Researcher: What surface does this nanobody cover on Csm2, the CRISPR system Cms protein from a Candidatus Lokiarchaeota archaeon?

Modeller: A mostly helical face, along with a loop near the N-terminus. Every structure here is computed, and each verdict reflects a predicted interface score, with no affinity measured.

Researcher: The target sequence is: MARNEYKVHQKVKDNTDDLLEGNGRLIVDVSEDIGKQTSGRYGVTTNQIRRIFGDLKRYQYREFDPDKIQLIRPKLAYTFSRHNRYQGIDLLLGTIDYLIDKVKTGDQFTNIVNLFESILAYHKKYGGK

The starting nanobody is: QVQLQESGGGVVGPGGSLRLACAFSGRNPWKFIVAWFRQTPGEERDFVAAIIISKGKTSYGDFVEGRFTITRDNAKNTVNLQMNFLKPEDTADYYCAAIPANDFLRKLPYWGQGTQVTVSS

Modelled complex:
Amino acid sequence: MARNEYKVHQKVKDNTDDLLEGNGRLIVDVSEDIGKQTSGRYGVTTNQIRRIFGDLKRYQYREFDPDKIQLIRPKLAYTFSRHNRYQGIDLLLGTIDYLIDKVKTGDQFTNIVNLFESILAYHKKYGGK
Amino acid sequence: QVQLQESGGGVVGPGGSLRLACAFSGRNPWKFIVAWFRQTPGEERDFVAAIIISKGKTSYGDFVEGRFTITRDNAKNTVNLQMNFLKPEDTADYYCAAIPANDFLRKLPYWGQGTQVTVSS
């Protein structure tokens, strides 16, 4: 099953500002659901998720620049084009891309990094390899 | 609809320079992020550099180490990659790619056909 469009997690779309401001319940709910949907036999691998987070963390900073963070989006698009057959890749990358487009402050970016770290944890919990 | 065409590849010796160009046809690139990737046979494409056309902000892959500069030329509708101090390890096919800057529902990048860079000793 080849995917050719990003998806965005519905709770993220409906509650963007609360999530960016670090609402812990939203972070847990969204990250658990994405972690579950990306795990399993045909799911995104743990190493693919780690690679994406490594790229994101390189932008986590004292000199936060919301425009420079946008420059990760071509890497996300390439990753999607290469791996768009994996279950959940469209939701994972689409949700990341959506939040990167909306982030304005370093604190908000830290909350996005926390979300993605939680995704990795739940991915492992639900059997991701 | 966007079409991309790379040019400027060729053969140079170590320490040499090349200037690649990515030309847009069909649409003005103002609303795009343009990136260069490179690929050796059997490998995934490696990120080289990117620029937000509307804002001029840039980023580079770690292996670039200050040797390459990505720029835009709005008059010619091109994005250029100046590559200096080339090493044999820079030998690859170089591709430009474009994605809309504010359209998170887009799926796949627009790709050019590639241009070969060979750095031979």

Numbering is sequential along each chain, and each mutant is compared with its parent, the best design so far. What does L105V in CDR3 do?

Modeller: L105 only grazes target E5 and Y6. The substitution is predicted to be harmless. Valine keeps no stable contact, but there is probably little to lose, and the parent stays.

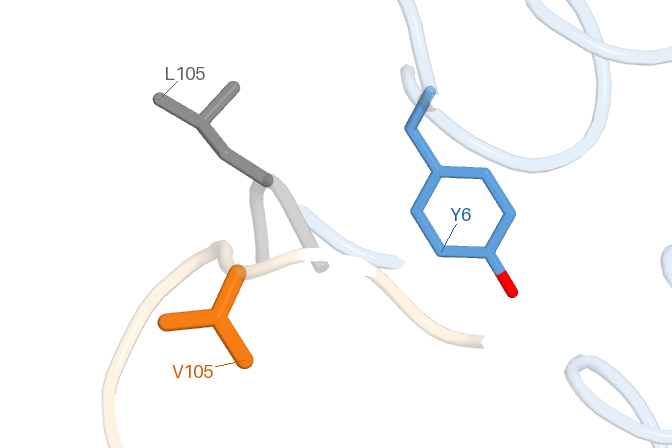
L105V beside target Y6, with the old side chain gray, the new one orange and the target blue. Throughout, dashed lines are the polar contacts of just the one model drawn; only those that persist from model to model count as bonds in the text.

Researcher: And K107R, in the same loop?

Modeller: K107 brushes target Y6 and A77. The mutant scores level with the parent and is not kept. Arginine rests on Y6 and forms a salt bridge with target D97, but sits near the positive target R73, while binder E44 loses its bridge to target R82. These effects may cancel.

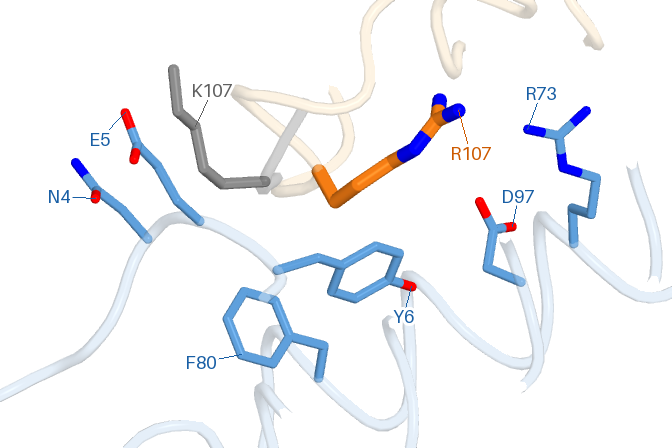
K107R among target Y6, R73, F80 and D97.

Researcher: What about T58L with R106T?

Modeller: T58 in CDR2 skims target K68 and L71, and R106 in CDR3 has no lasting contact. The pair is predicted to be harmless, and the parent stands. Leucine remains peripheral and threonine lies against target Y6. Binder K57 trades its salt bridge with target D67 for packing, so the net gain seems negligible.

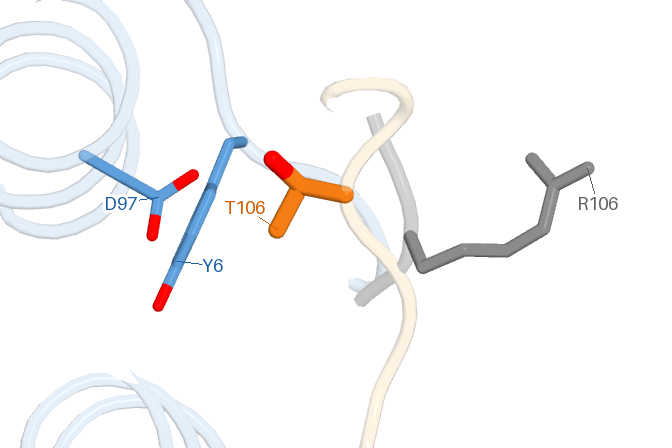
R106T with target Y6 and D97.

Researcher: How does I52L in CDR2 fare?

Modeller: I52 lies against target L71. The mutant is superior by the score and becomes the parent. Leucine contacts target D67 instead, while binder A50 meets L71 and binder S59 hydrogen-bonds to target Y59. Moving the side chain's branch point may let CDR2 settle better, although binder K57 loses its bridge to D67 and binder I99 leaves target A77.

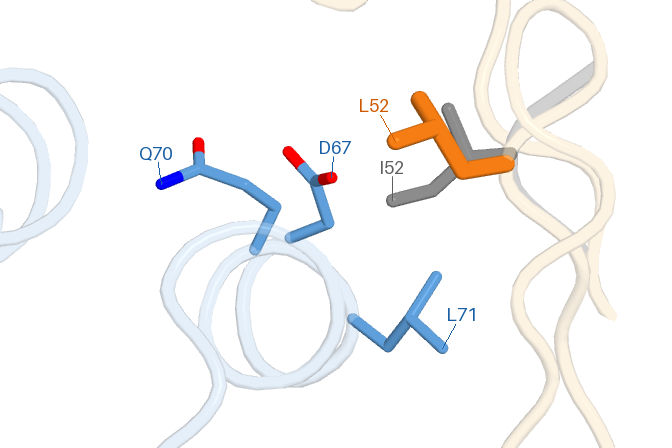
I52L near target D67, Q70 and L71.

Researcher: Suppose we combine S59T and L108Y?

Modeller: S59 in CDR2 has that hydrogen bond and touches target L71, while L108 in CDR3 rests on target S81. The score hardly moves, so neither is retained. Tyrosine packs against target N4, F80 and S81, and hydrogen-bonds to N84 and the R3 backbone. Threonine keeps L71 but drops the bond to target Y59, perhaps offsetting those gains.

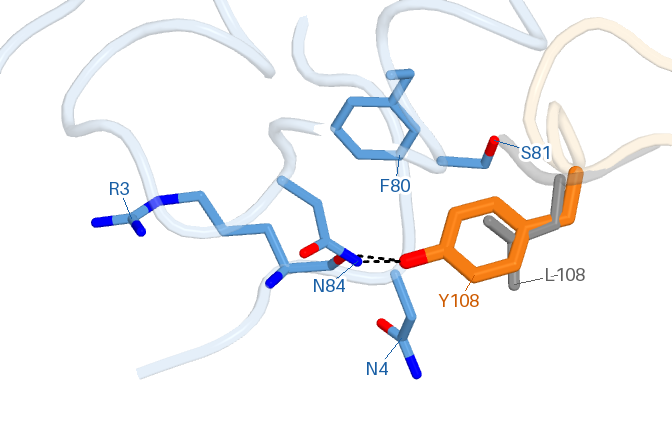
L108Y with target R3, N4, F80, S81 and N84.

Researcher: And I33L together with A50Y?

Modeller: I33 in CDR1 contacts target Q70, R73 and P74, and A50 in CDR2 contacts L71. This combination is predicted to be very harmful and is discarded. No reliable binding pose emerges. Crowding against the helix is plausible, but this mutant cannot tell us which substitution is responsible.

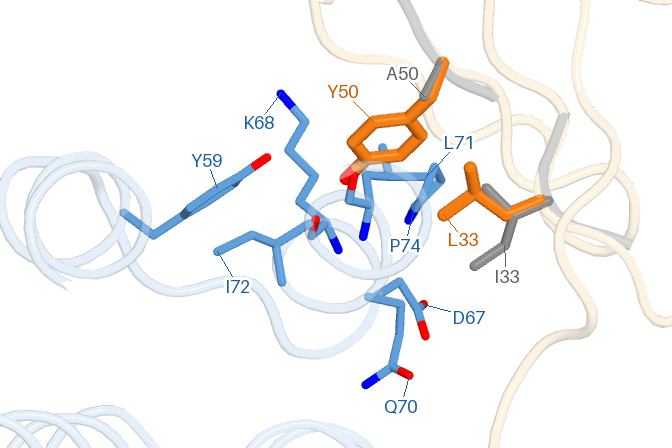
I33L and A50Y laid onto the parent's pose, by target Q70, L71 and P74.

Researcher: What happens with I99F in CDR3?

Modeller: I99 sits against target R73 and P74. By the score the mutant is far inferior, so the parent remains. Phenylalanine touches P74 and A77, but the pose shifts. Binder F104 moves onto R73 and P74, while binder I33 loses R73 and binder A35 and F37 lose P74. The ring probably needs more room than this spot offers.

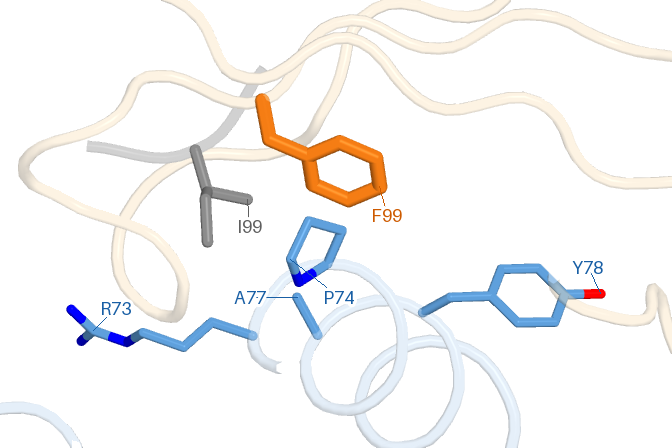
I99F with target R73, P74, A77 and Y78.

Researcher: What if position 105 takes a charge, as in L105K?

Modeller: L105 has only its glancing contact with target E5 and Y6. Lysine is predicted to be harmless and is not adopted. It lies along E5, and its backbone hydrogen-bonds to that of Y6. Binder K107 gains bonds to the target's N4 and E5 backbone and a salt bridge with D90, while binder E44 loses its bridge to target R82. As with valine, the side chain here seems to matter little.

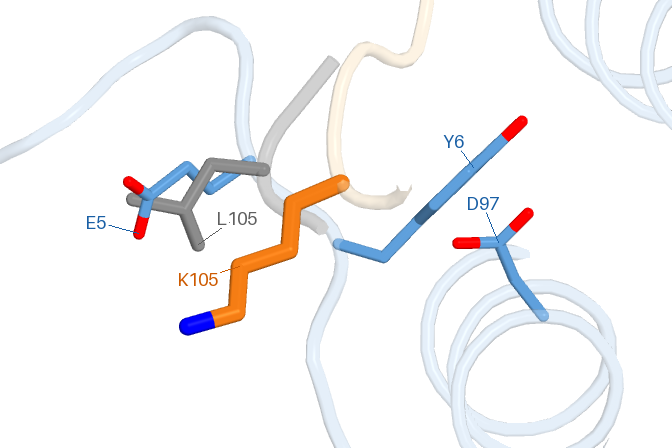
L105K near target E5, Y6 and D97.

Researcher: How about P109L in CDR3?

Modeller: P109 touches target A77. The substitution is predicted to be helpful and is carried forward. Leucine spans target P74, A77 and Y78, though binder L108 lets go of target S81. The longer nonpolar side chain likely covers this hydrophobic patch more fully.

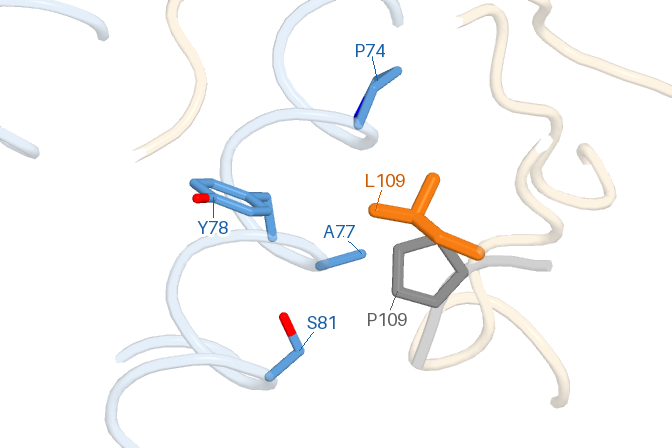
P109L with target P74, A77, Y78 and S81.

Researcher: Does K55R in CDR2 change anything?

Modeller: K55 lies against target D67 and forms a salt bridge with it. Arginine is neither superior nor inferior by the score, so lysine stays. Both interactions persist, and binder L108 picks up target N4. Either positive side chain appears to suit this aspartate.

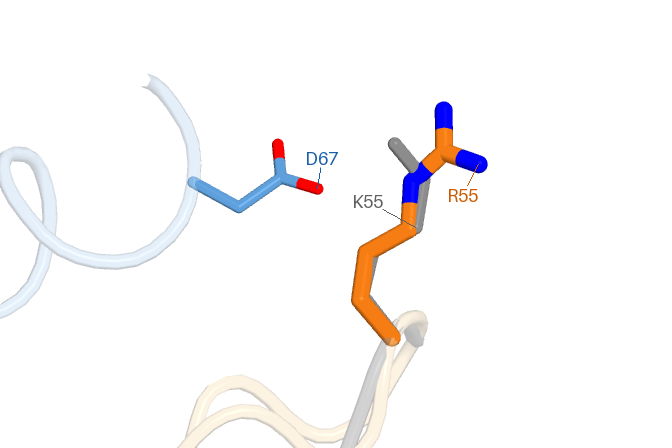
K55R beside target D67.

Researcher: What does A50Y do alone?

Modeller: A50 is nestled against target L71. Tyrosine is predicted to be severely harmful and is dropped. Again there is no trustworthy pose, which suggests too little space for a ring. This could account for the earlier result with I33L, whose own effect remains unknown.

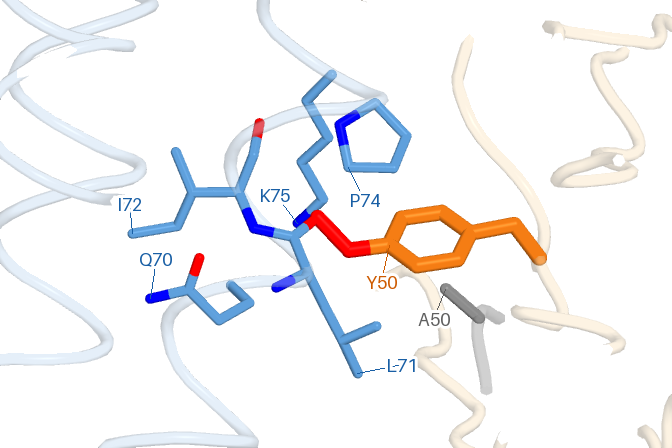
A50Y with target Q70, L71, I72, P74 and K75.

Researcher: And S59K paired with L109R?

Modeller: Binder S59 hydrogen-bonds to target Y59 and touches L71, while L109 covers target P74, A77 and Y78. The mutant is greatly inferior by the score and is set aside. Lysine packs against Y59 and L71 without the hydrogen bond, arginine finds no stable partner, and framework F47 loses target K75. Charge probably suits the hydrophobic patch poorly, but either substitution could contribute.

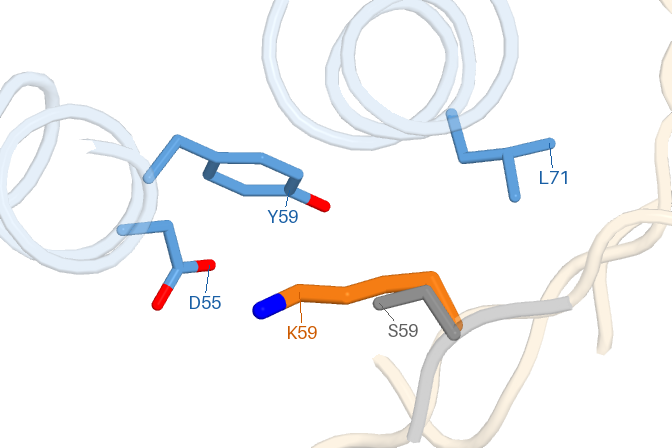
S59K near target D55, Y59 and L71.

Researcher: What about L52K with F104K?

Modeller: L52 contacts target D67, and F104 in CDR3 contacts target E5. Together they are predicted to be harmless, leaving the parent in place. K104 still touches E5. K52 forms a salt bridge with D67 and a hydrogen bond with target Q70, but binder K55 loses its own bridge to D67, so one lysine may simply replace another.

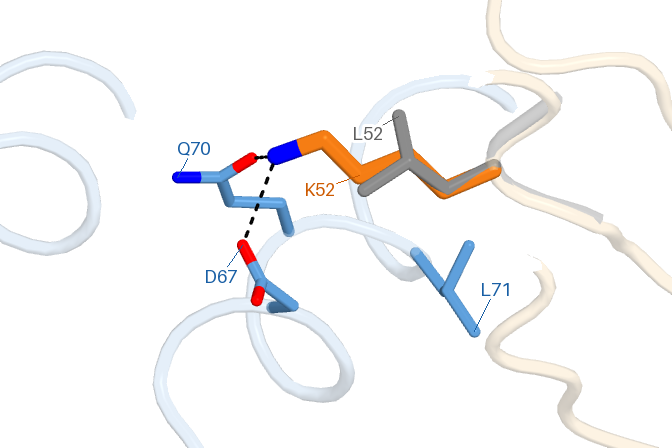
L52K with target D67, Q70 and L71.

Researcher: How does I33W in CDR1 come out?

Modeller: In this parent, I33 rests on target Q70, L71 and P74. The prediction is that tryptophan is very harmful, so isoleucine stays. The complex has no dependable pose, probably because the indole is too bulky to fit against the helix.

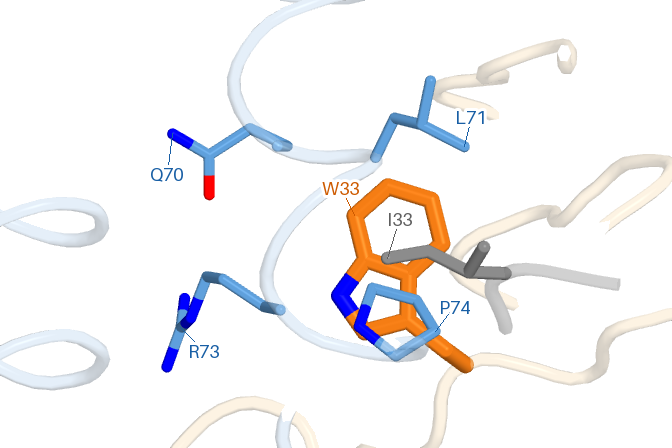
I33W by target Q70, L71, R73 and P74.

Researcher: And F104S with K107P?

Modeller: F104 touches target E5. K107 lies against target N4, E5, Y6 and F80, hydrogen-bonds to the E5 backbone and forms a salt bridge with D90. This mutant is superior by the score, and both substitutions are kept. Serine only skims target Y6 and D97, while proline packs against Y6, A77 and F80. Binder L105 gains a backbone hydrogen bond with Y6, and binder R106 a salt bridge with E5. Proline may steady CDR3, but neither substitution appears alone, so the credit cannot be divided.

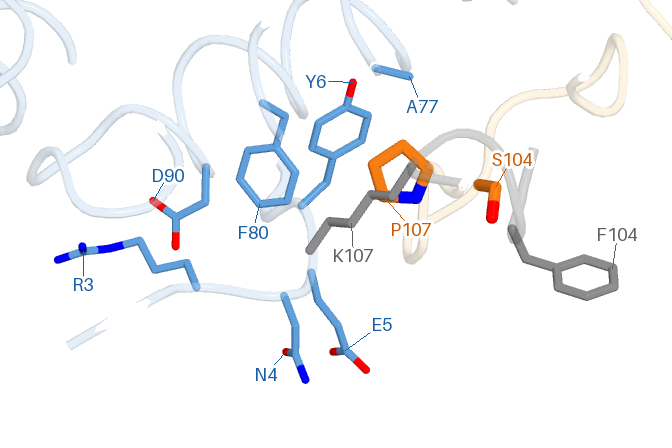
K107P and F104S with target E5, Y6, A77, F80 and D90.

Researcher: Which design is best overall?

Modeller: The one carrying I52L, F104S, K107P and P109L. It is far superior to the start by the score, and its interface is confidently predicted.

Its sequence is: QVQLQESGGGVVGPGGSLRLACAFSGRNPWKFIVAWFRQTPGEERDFVAAILISKGKTSYGDFVEGRFTITRDNAKNTVNLQMNFLKPEDTADYYCAAIPANDSLRPLLYWGQGTQVTVSS

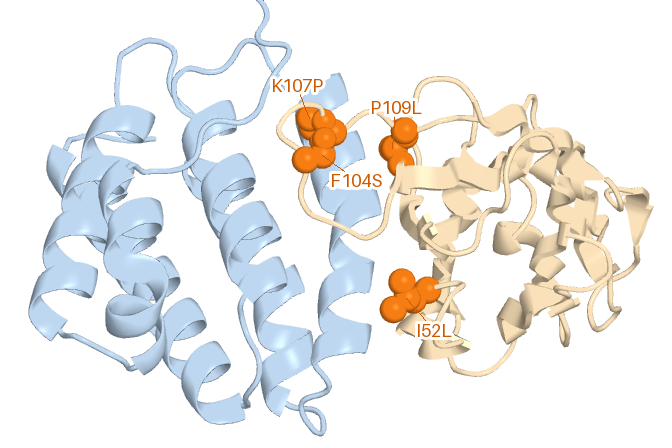
The final complex, with the target pale blue, the binder pale orange and the side chains that differ from the start as orange spheres.

Researcher: So what does this target want from a binder?

Modeller: The predictions favor close nonpolar packing on target L71, P74, A77 and Y78. Binder I33, A35, A50, I99 and L109 supply it, along with framework F37 and W111. They favor a small residue at binder position 50, aliphatic ones at 33 and 99, and leucine over proline at 109.

Around that core, leucine is preferred to isoleucine at 52, and S59 hydrogen-bonds to target Y59. Charges pair up at the rim: binder K55 with target D67, K57 with D65, D62 with R58, and E44 with R82. Beside the target's N-terminal loop, the predictions favor S104 and P107 as a pair, while binder position 105 tolerates variety.

They disfavor aromatic rings at binder positions 33, 50 and 99, and positive charges placed together at 59 and 109. Extra contacts at the rim often bring no predicted gain.